The target was the bacterial UPF0310 protein KSX_51260.

Target sequence: MTEIRFWIGVVSHEHVQRGVELGIAQFNHGKRAPAARMRQGDWLIYYSPRTSYPSGAPLQAFTAIGQITSETPYQVTLPDGFQPFRHNVHYLPCRPVPIQEVLEELAFLPDKRYWGARFRFGHLAVSRTDFQRIARAMGVNVSSGKEDASEALSFRTSK

Starting binder sequence: SRKAREVEAFIKILDIIEKSKDLDEDEKNYLASEILLYVIENIGVNLDGIDFFTLPGMTEKEIRKLKEVLRKYLASQ

Folding the sequences together gives this model.
């Protein structure tokens, strides 16, 4: 039994919508490393700073939520030669939530003036508690499980 | 001061990151983002006027803005 992890991916709303339609996720322009850190059963929320990439209108909202269903990441080759790494995701019905509705409650964003800086990484681990706060606002009840492993995740975010 | 010396180093490092032909956009973003977080948490510079509506693909523009902010910080010391 492996610990379930909780992730936020940073993707424009337009690309989130395509990912939801296809039941997939990819991060940081299709890079392997973020996909490889995720495991089957992990939870994912998308944060969309803008409606489209790179210069769409500001949105600043959490826009999708789901669970990773693929056992390992896989690489595809698209018609234009792009070869992103992906996971499969079971996306749940949800309400998009402007970040301002939950910002004051989120411990992973301690600076409430410059909170956008952390999202520049494009793919982040977060605690169960922070994830559940966002999920609840989105109308999704993340099932109870084992105790949060956030201490272990924060310890191993960088080496 | 220690903070001033750190900021001087960060400006040089950011310039190297920006001009590098060996780092891809994700690597530049990662390194610049670590510097940005350190600056927010430990230096306390004024970042008003920087647009944080960024997607992970706009790192070079943000690097230039961060260098400008850090230079302004040094000038005020």
């Amino acid at each position: 039994m492996t610990e379930i992890r909780f992730w936020i991916g940073v993707v424009s709303h337009e690309h989130v919508q395509r990912g939801v339609e296809l039941g997939i996720a990819q991060f940081n322009h299709g890079k392997r490393a973020p996909a490889a850190r995720m495991r089957q059963g992990d939870w994912l929320i998308y944060y969309s700073p803008r409606t489209s990439y790179p210069s769409g209108a500001p949105l600043q909202a959490f826009t999708a939520i789901g669970q990773i269903t693929s056992e390992t990441p896989y690489q595809v080759t698209l018609p234009d030669g792009f070869q992103p790494f992906r996971h499969n995701v079971h996306y749940l019905p949800c309400r998009p939530v402007p970040i301002q509705e939950v910002l004051e409650e989120l411990a992973f964003l301690p600076d409430k003036r410059y909170w956008g800086a952390r999202f520049r990484f494009g793919h982040l681990a977060v605690s169960r508690t922070d994830f559940q706060r966002i999920a609840r606002a989105m109308g999704v009840n993340v099932s109870s499980g084992k105790e949060d492993a956030s201490e272990a995740l924060s310890f191993r975010t960088s080496k | 001061s220690r903070k001033a010396r750190e900021v001087e180093a960060f400006i040089k490092i950011l310039d190297i990151i920006e001009k590098s032909k060996d780092l891809d956009e994700d690597e530049k973003n990662y390194l610049a983002s670590e510097i940005l977080l350190y600056v927010i948490e430990n230096i306390g510079v004024n970042l008003d006027g920087i647009d944080f509506f960024t997607l992970p693909g706009m790192t070079e523009k943000e690097i230039r803005k961060l260098k400008e902010v850090l230079r302004k910080y040094l000038a005020s010391q």

All structures and binding changes described here are computational predictions, not experimental observations.

The first variant carried E34->K, in helix 2 of the binder, and its predicted affinity was higher than that of the starting design. Glutamate and lysine both lay against target F121, as the methylene groups of either side chain can cover an aromatic ring. Elsewhere, binder F52 gained a contact with target R120. The unchanged packing at position 34 did not itself explain the gain. This variant became the running best.

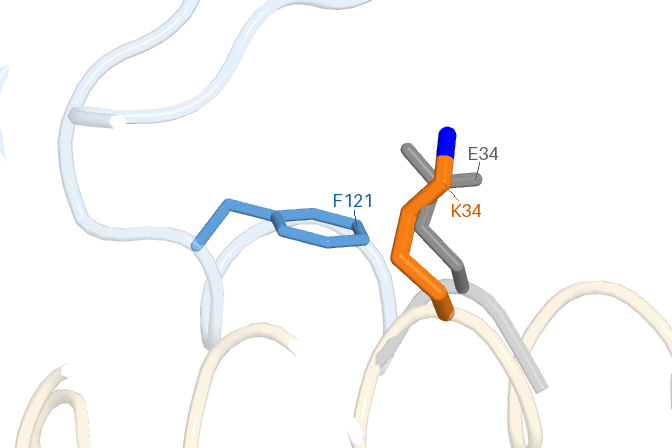
E34->K beside target F121, with the old side chain in gray, the new one in orange and the target residue in blue. Dashes in these pictures mark polar contacts in a single prediction; the discussion ignores those that don't recur across predictions.

With the loop mutation N46->Q, predicted affinity fell. Asparagine had hydrogen-bonded to target Y114, whereas glutamine only grazed Y114 and its neighbor R113. The extra methylene probably carried the amide out of bonding position. Although a backbone hydrogen bond formed between binder G57 and target R120, several other contacts disappeared, including the salt bridge from binder D48 to target R113.

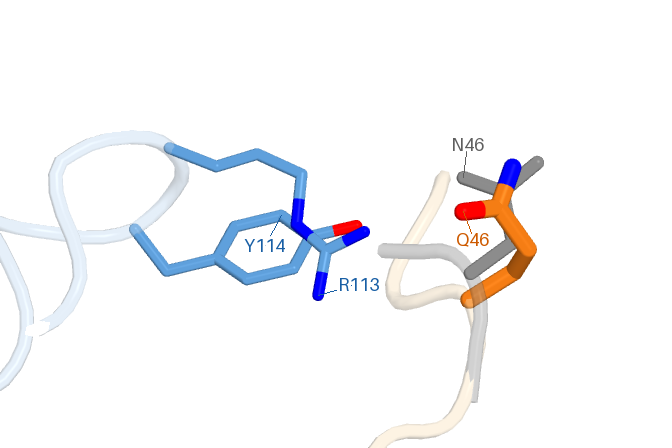
N46->Q with target R113 and Y114.

N29->S, in helix 2, was expected to reduce affinity relative to the running best. The asparagine had formed a hydrogen bond to the backbone of target R120, but serine found no lasting partner. Its hydroxyl can also form hydrogen bonds, so the likely difficulty was its shorter reach. The salt bridge between binder D24 and target K31 was lost as well.

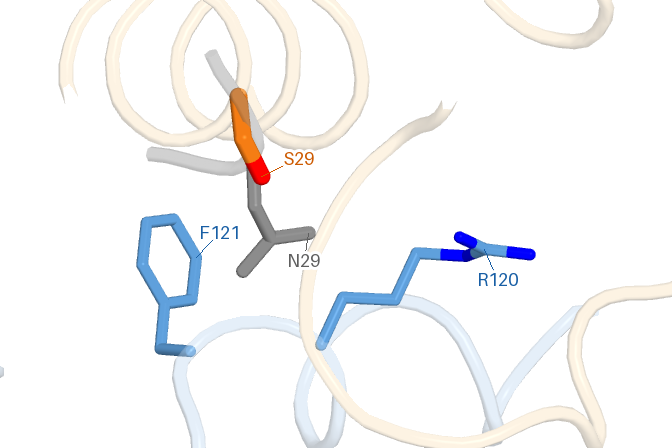
N29->S with target R120 and F121.

The loop variant F53->Y was inferior by the score. Phenylalanine had rested against target W115; tyrosine kept that contact and added one with target Q60, while binder F52 lost its packing against target R120. The added hydroxyl may have been costly to shield from water, or may have nudged the neighboring ring. Phenylalanine was retained.

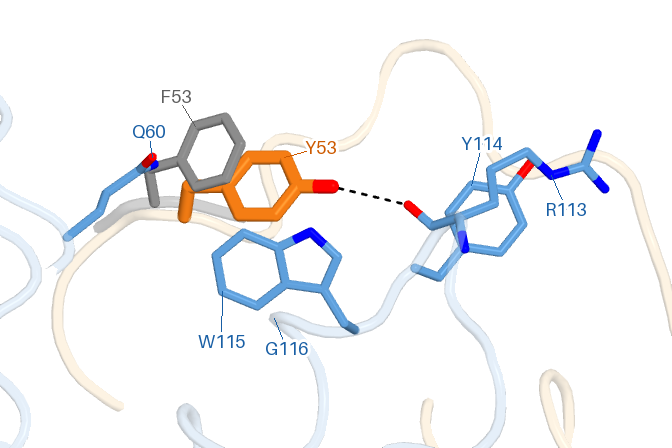
F53->Y among target Q60, R113, Y114, W115 and G116.

E62->K reversed a charge in helix 3, and predicted affinity fell sharply. The glutamate had formed a salt bridge with target R120. With lysine, the binder could not be placed reliably on the target, so no new contacts could be assigned. A plausible cause was the replacement of an attraction with repulsion between two positive side chains.

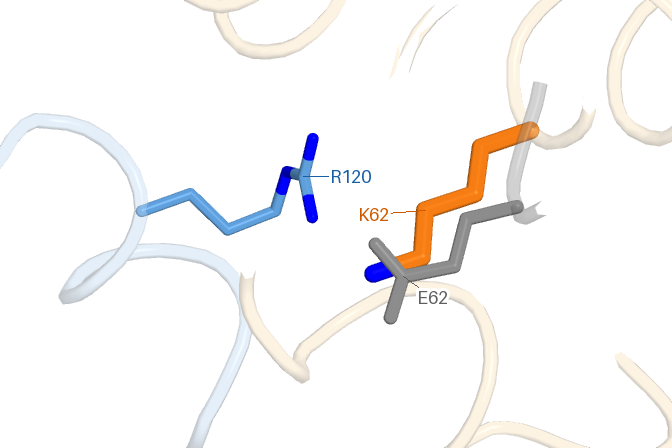
E62->K with target R120.

The loop mutation L47->K was predicted to be severely damaging. Leucine had engaged target Y114 through both side-chain packing and a backbone hydrogen bond, whereas the lysine variant had no well-defined binding arrangement. A charged group was probably a poor substitute for a branched hydrocarbon beside this ring, particularly with target R113 nearby.

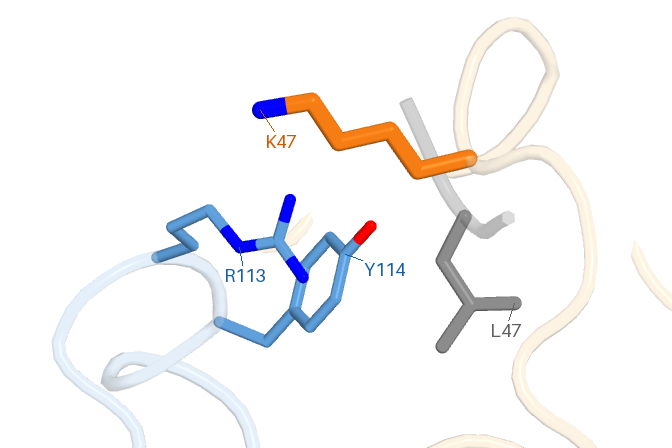
L47->K with target R113 and Y114.

E62->F placed an aromatic ring in helix 3, and predicted affinity rose. The salt bridge to target R120 gave way to packing against the same arginine. A guanidinium group can interact favorably with the face of a ring, which may explain why the ion pair was dispensable. Binder N29 also gained a hydrogen bond to R120, and binder M58 met target P54, although the backbone bond from binder D48 to target Y114 was lost. The running best now carried E34->K/E62->F.

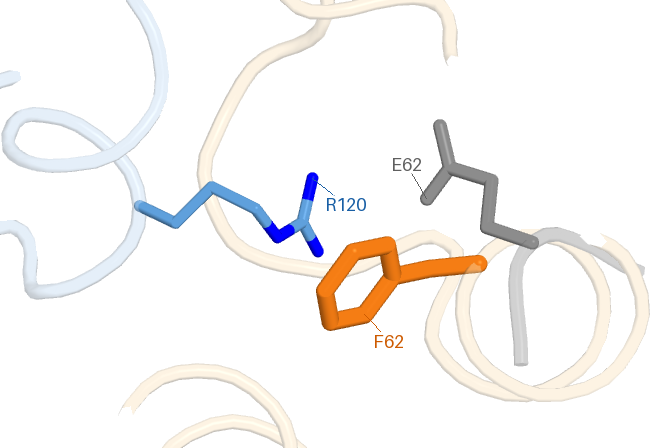
E62->F beside target R120.

D51->N, in the binder loop, was predicted to be advantageous. Aspartate had formed a salt bridge with target R50, while asparagine only brushed target R120, so the benefit probably arose elsewhere. Binder S33 and the backbone of binder F52 gained hydrogen bonds to R120, and binder L37 reached target A117. Releasing the loop from R50 may have let the binder settle more closely around R120, outweighing losses such as the salt bridge from binder D24 to target K31. The running best became E34->K/D51->N/E62->F.

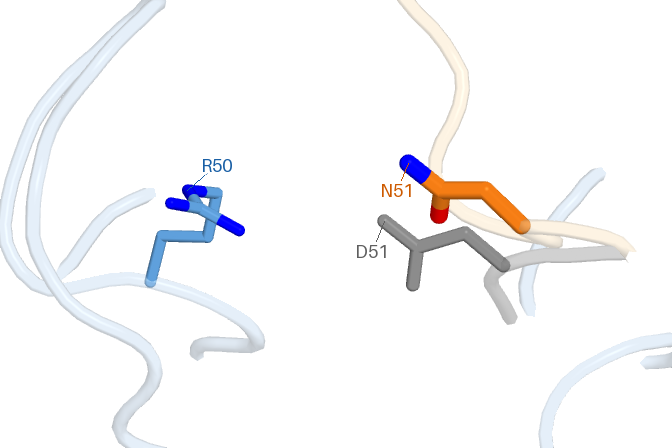
D51->N with target R50.

Predicted affinity was lower when P56->R was added to this new running best. The loop proline had nestled against target H29 and Y53, but arginine made only glancing contact with Y53. Neighboring packing also suffered, as binder F53 left target R50 and binder L55 left target P54. Proline's compact, rigid ring probably both fitted this surface and helped shape the loop.

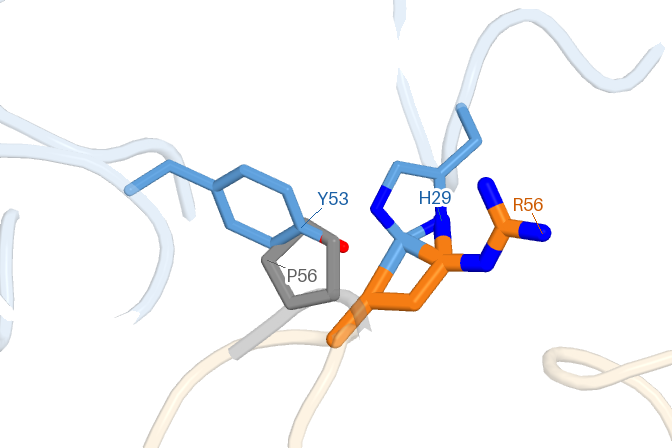
P56->R with target H29 and Y53, the old binder overlaid on the new pose.

K34->V left predicted affinity essentially unchanged. Valine lay against target F121 just as lysine had, and binder D48 regained its backbone hydrogen bond to target Y114. Since a neutral side chain served equally well, the earlier gain at position 34 may have come from removing glutamate more than from adding a positive charge. The running best kept lysine.

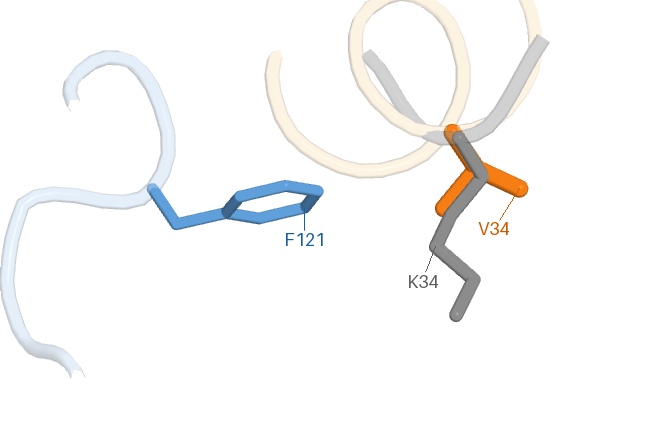
K34->V beside target F121.

The loop mutation F52->T was predicted to be tolerated, with no clear gain or loss. Phenylalanine had covered target Y114, G116 and A117 and made a backbone hydrogen bond to target R120. Threonine instead made a backbone bond to target R50, and the binder shifted. Binder I50 now lay against Y114, and binder N51 made a backbone bond to target Q60, perhaps compensating for the missing ring. The mutation was not carried forward.

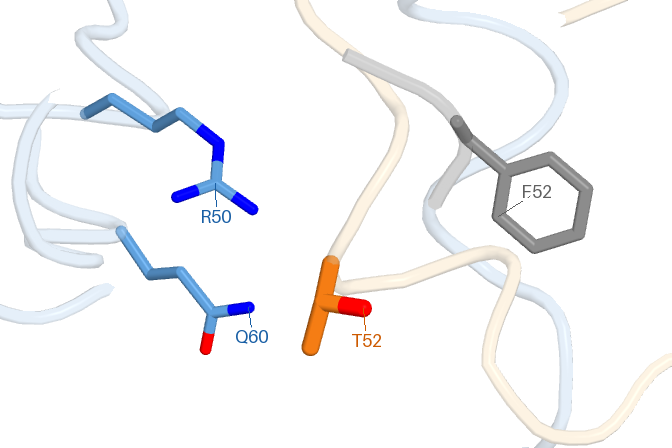
F52->T with target R50 and Q60, the old binder overlaid on the new pose.

The L47->V variant was about level with the running best by the score. Valine preserved both the packing and the backbone hydrogen bond with target Y114, suggesting that a smaller aliphatic side chain was sufficient. Further along the binder loop, N51 took over from F52 in making a backbone bond to target R120. Leucine stayed.

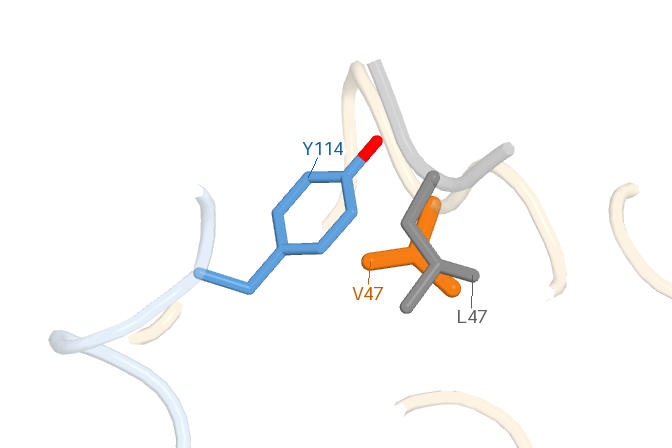
L47->V beside target Y114.

F62->Y was expected to have little effect on affinity. Either ring packed against target R120, consistent with the aromatic face being the useful feature. The hydrogen bonds around that arginine were exchanged, with binder N51 and T54 replacing S33 and F52 as partners. The running best retained phenylalanine.

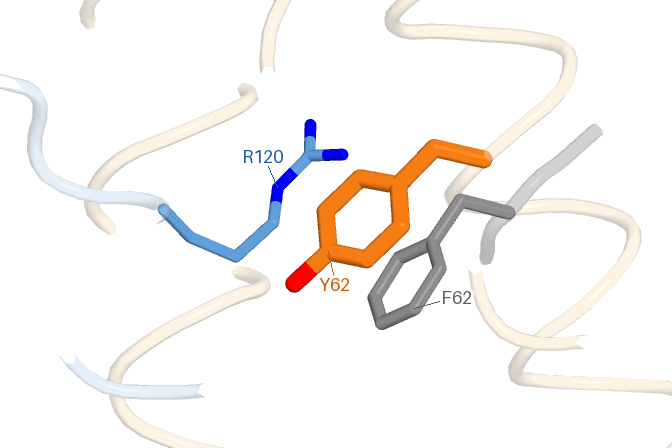
F62->Y beside target R120.

L47->F enlarged a loop side chain, and predicted affinity fell. Phenylalanine maintained the packing and backbone bond with target Y114, but the binder moved on the target. Binder F52 lost contact with target Y114 and G116, and binder S33 lost its hydrogen bond to target R120. Accommodating the larger ring apparently cost more than new contacts at binder L55 and P56 returned.

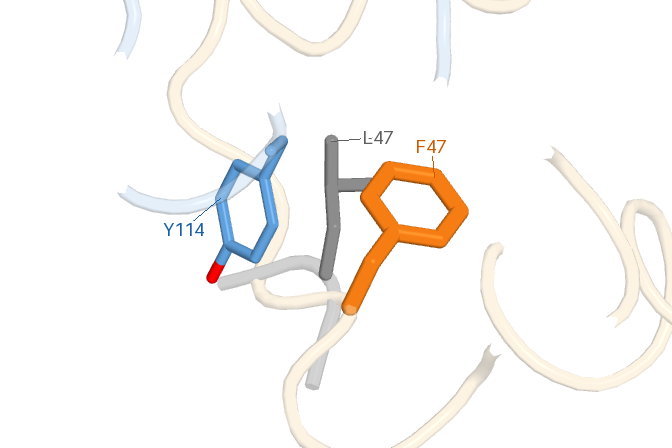
L47->F beside target Y114.

F52->D was predicted to be damaging. In place of the ring's broad contact with target Y114, G116 and A117, aspartate scarcely reached target R50. As with threonine, the binder shifted and its I50 moved against Y114, but here binder L37 also lost its packing against target R118. Because threonine had been tolerated, loss of the ring alone seemed an insufficient explanation; the cost of placing a poorly paired carboxylate at the interface may have contributed.

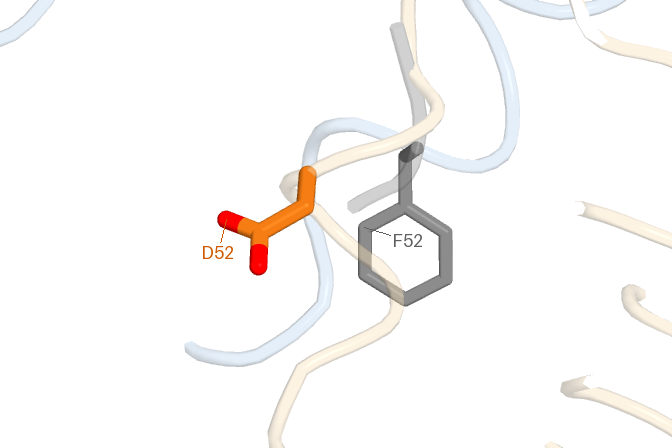
F52->D, with the old binder overlaid on the new pose.

For N29->E, predicted affinity was much lower. Asparagine had hydrogen-bonded to both the backbone and the side chain of target R120, and glutamate replaced these bonds with a salt bridge. Unlike an amide, a carboxylate cannot donate a hydrogen bond to a backbone carbonyl. Binder S33 also lost its bond to R120, and binder F52 came away from target Y114 and G116. Together with the serine variant, this suggested that precise hydrogen bonding mattered more here than complementary charge.

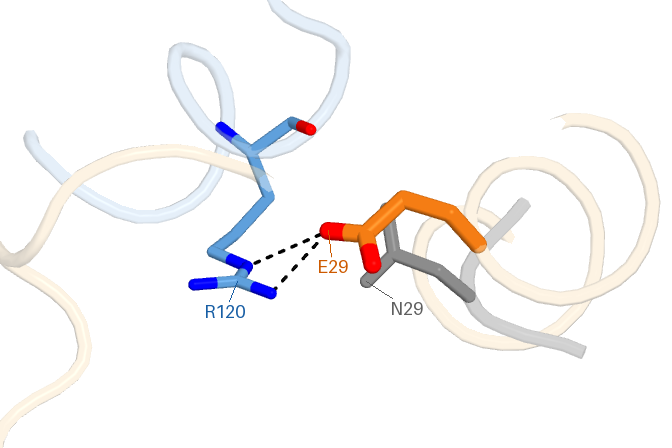
N29->E beside target R120.

L36->F, in helix 2, was expected to reduce affinity greatly. Leucine had sat against target A117, and phenylalanine touched target R120 as well. However, binder F52 lost both its packing against A117 and its backbone bond to R120, and binder N46 lost its hydrogen bond to target Y114. The larger side chain probably crowded the space used by the binder's own loop.

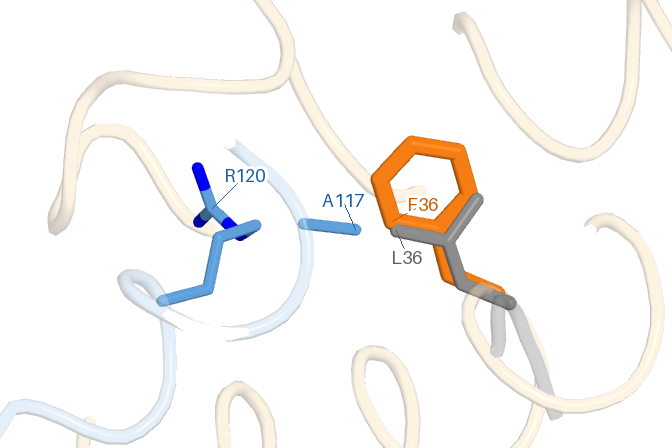
L36->F with target A117 and R120.

The loop variant V45->F was inferior to the running best by the score. Both side chains only skimmed target Y114, so the added bulk brought no real packing and the local contacts did not explain the result. The cause may have been indirect: despite some contacts gained elsewhere, binder S33 and F52 lost their hydrogen bonds to target R120.

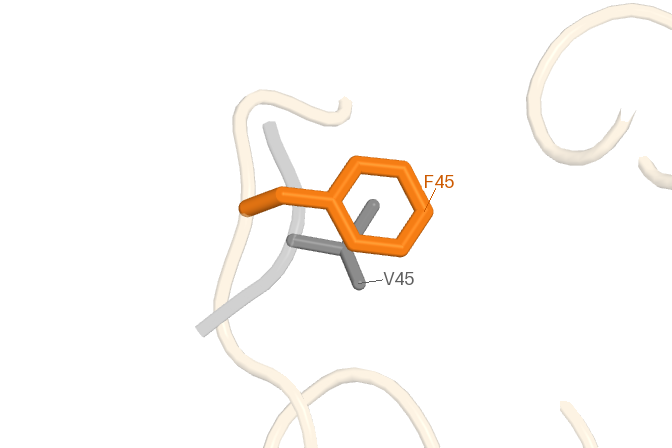
V45->F in the binder loop.

The best design overall was E34->K/D51->N/E62->F. Its predicted affinity was far higher than that of the starting design, and its interface was modelled with confidence.

Final binder sequence: SRKAREVEAFIKILDIIEKSKDLDEDEKNYLASKILLYVIENIGVNLDGINFFTLPGMTEKFIRKLKEVLRKYLASQ

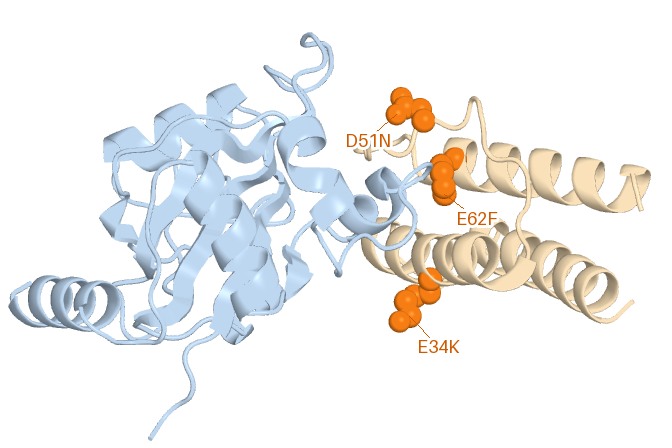
The whole final complex, with the target in pale blue, the binder in pale orange and the side chains that differ from the start as orange spheres.

The predictions favored a binder that covered the target segment from R113 to F121 and surrounded R120 with neutral partners. On the binder, these included asparagine at 29, serine at 33, the loop backbone, and phenylalanine or tyrosine at 62. Target Y114 was best served by asparagine at binder position 46 and leucine or valine at 47, and target A117 by leucine at 36. Binder Y30, S33, L37 and either lysine or valine at 34 covered target F121. Phenylalanine at binder position 53 and proline at 56 were preferred against the target's loops, while 52 accepted phenylalanine or, with a shifted pose, threonine.

Binder D26, E41 and D48 formed salt bridges with target K31, R118 and R113, respectively, although none was tested by mutation. Despite this basic target surface, the predictions disfavored acids at binder positions 29, 34, 51 and 52. They also argued against positive charge at 47, 56 and 62, and against phenylalanine at 36, 45 and 47, where added bulk came with the loss of neighboring contacts.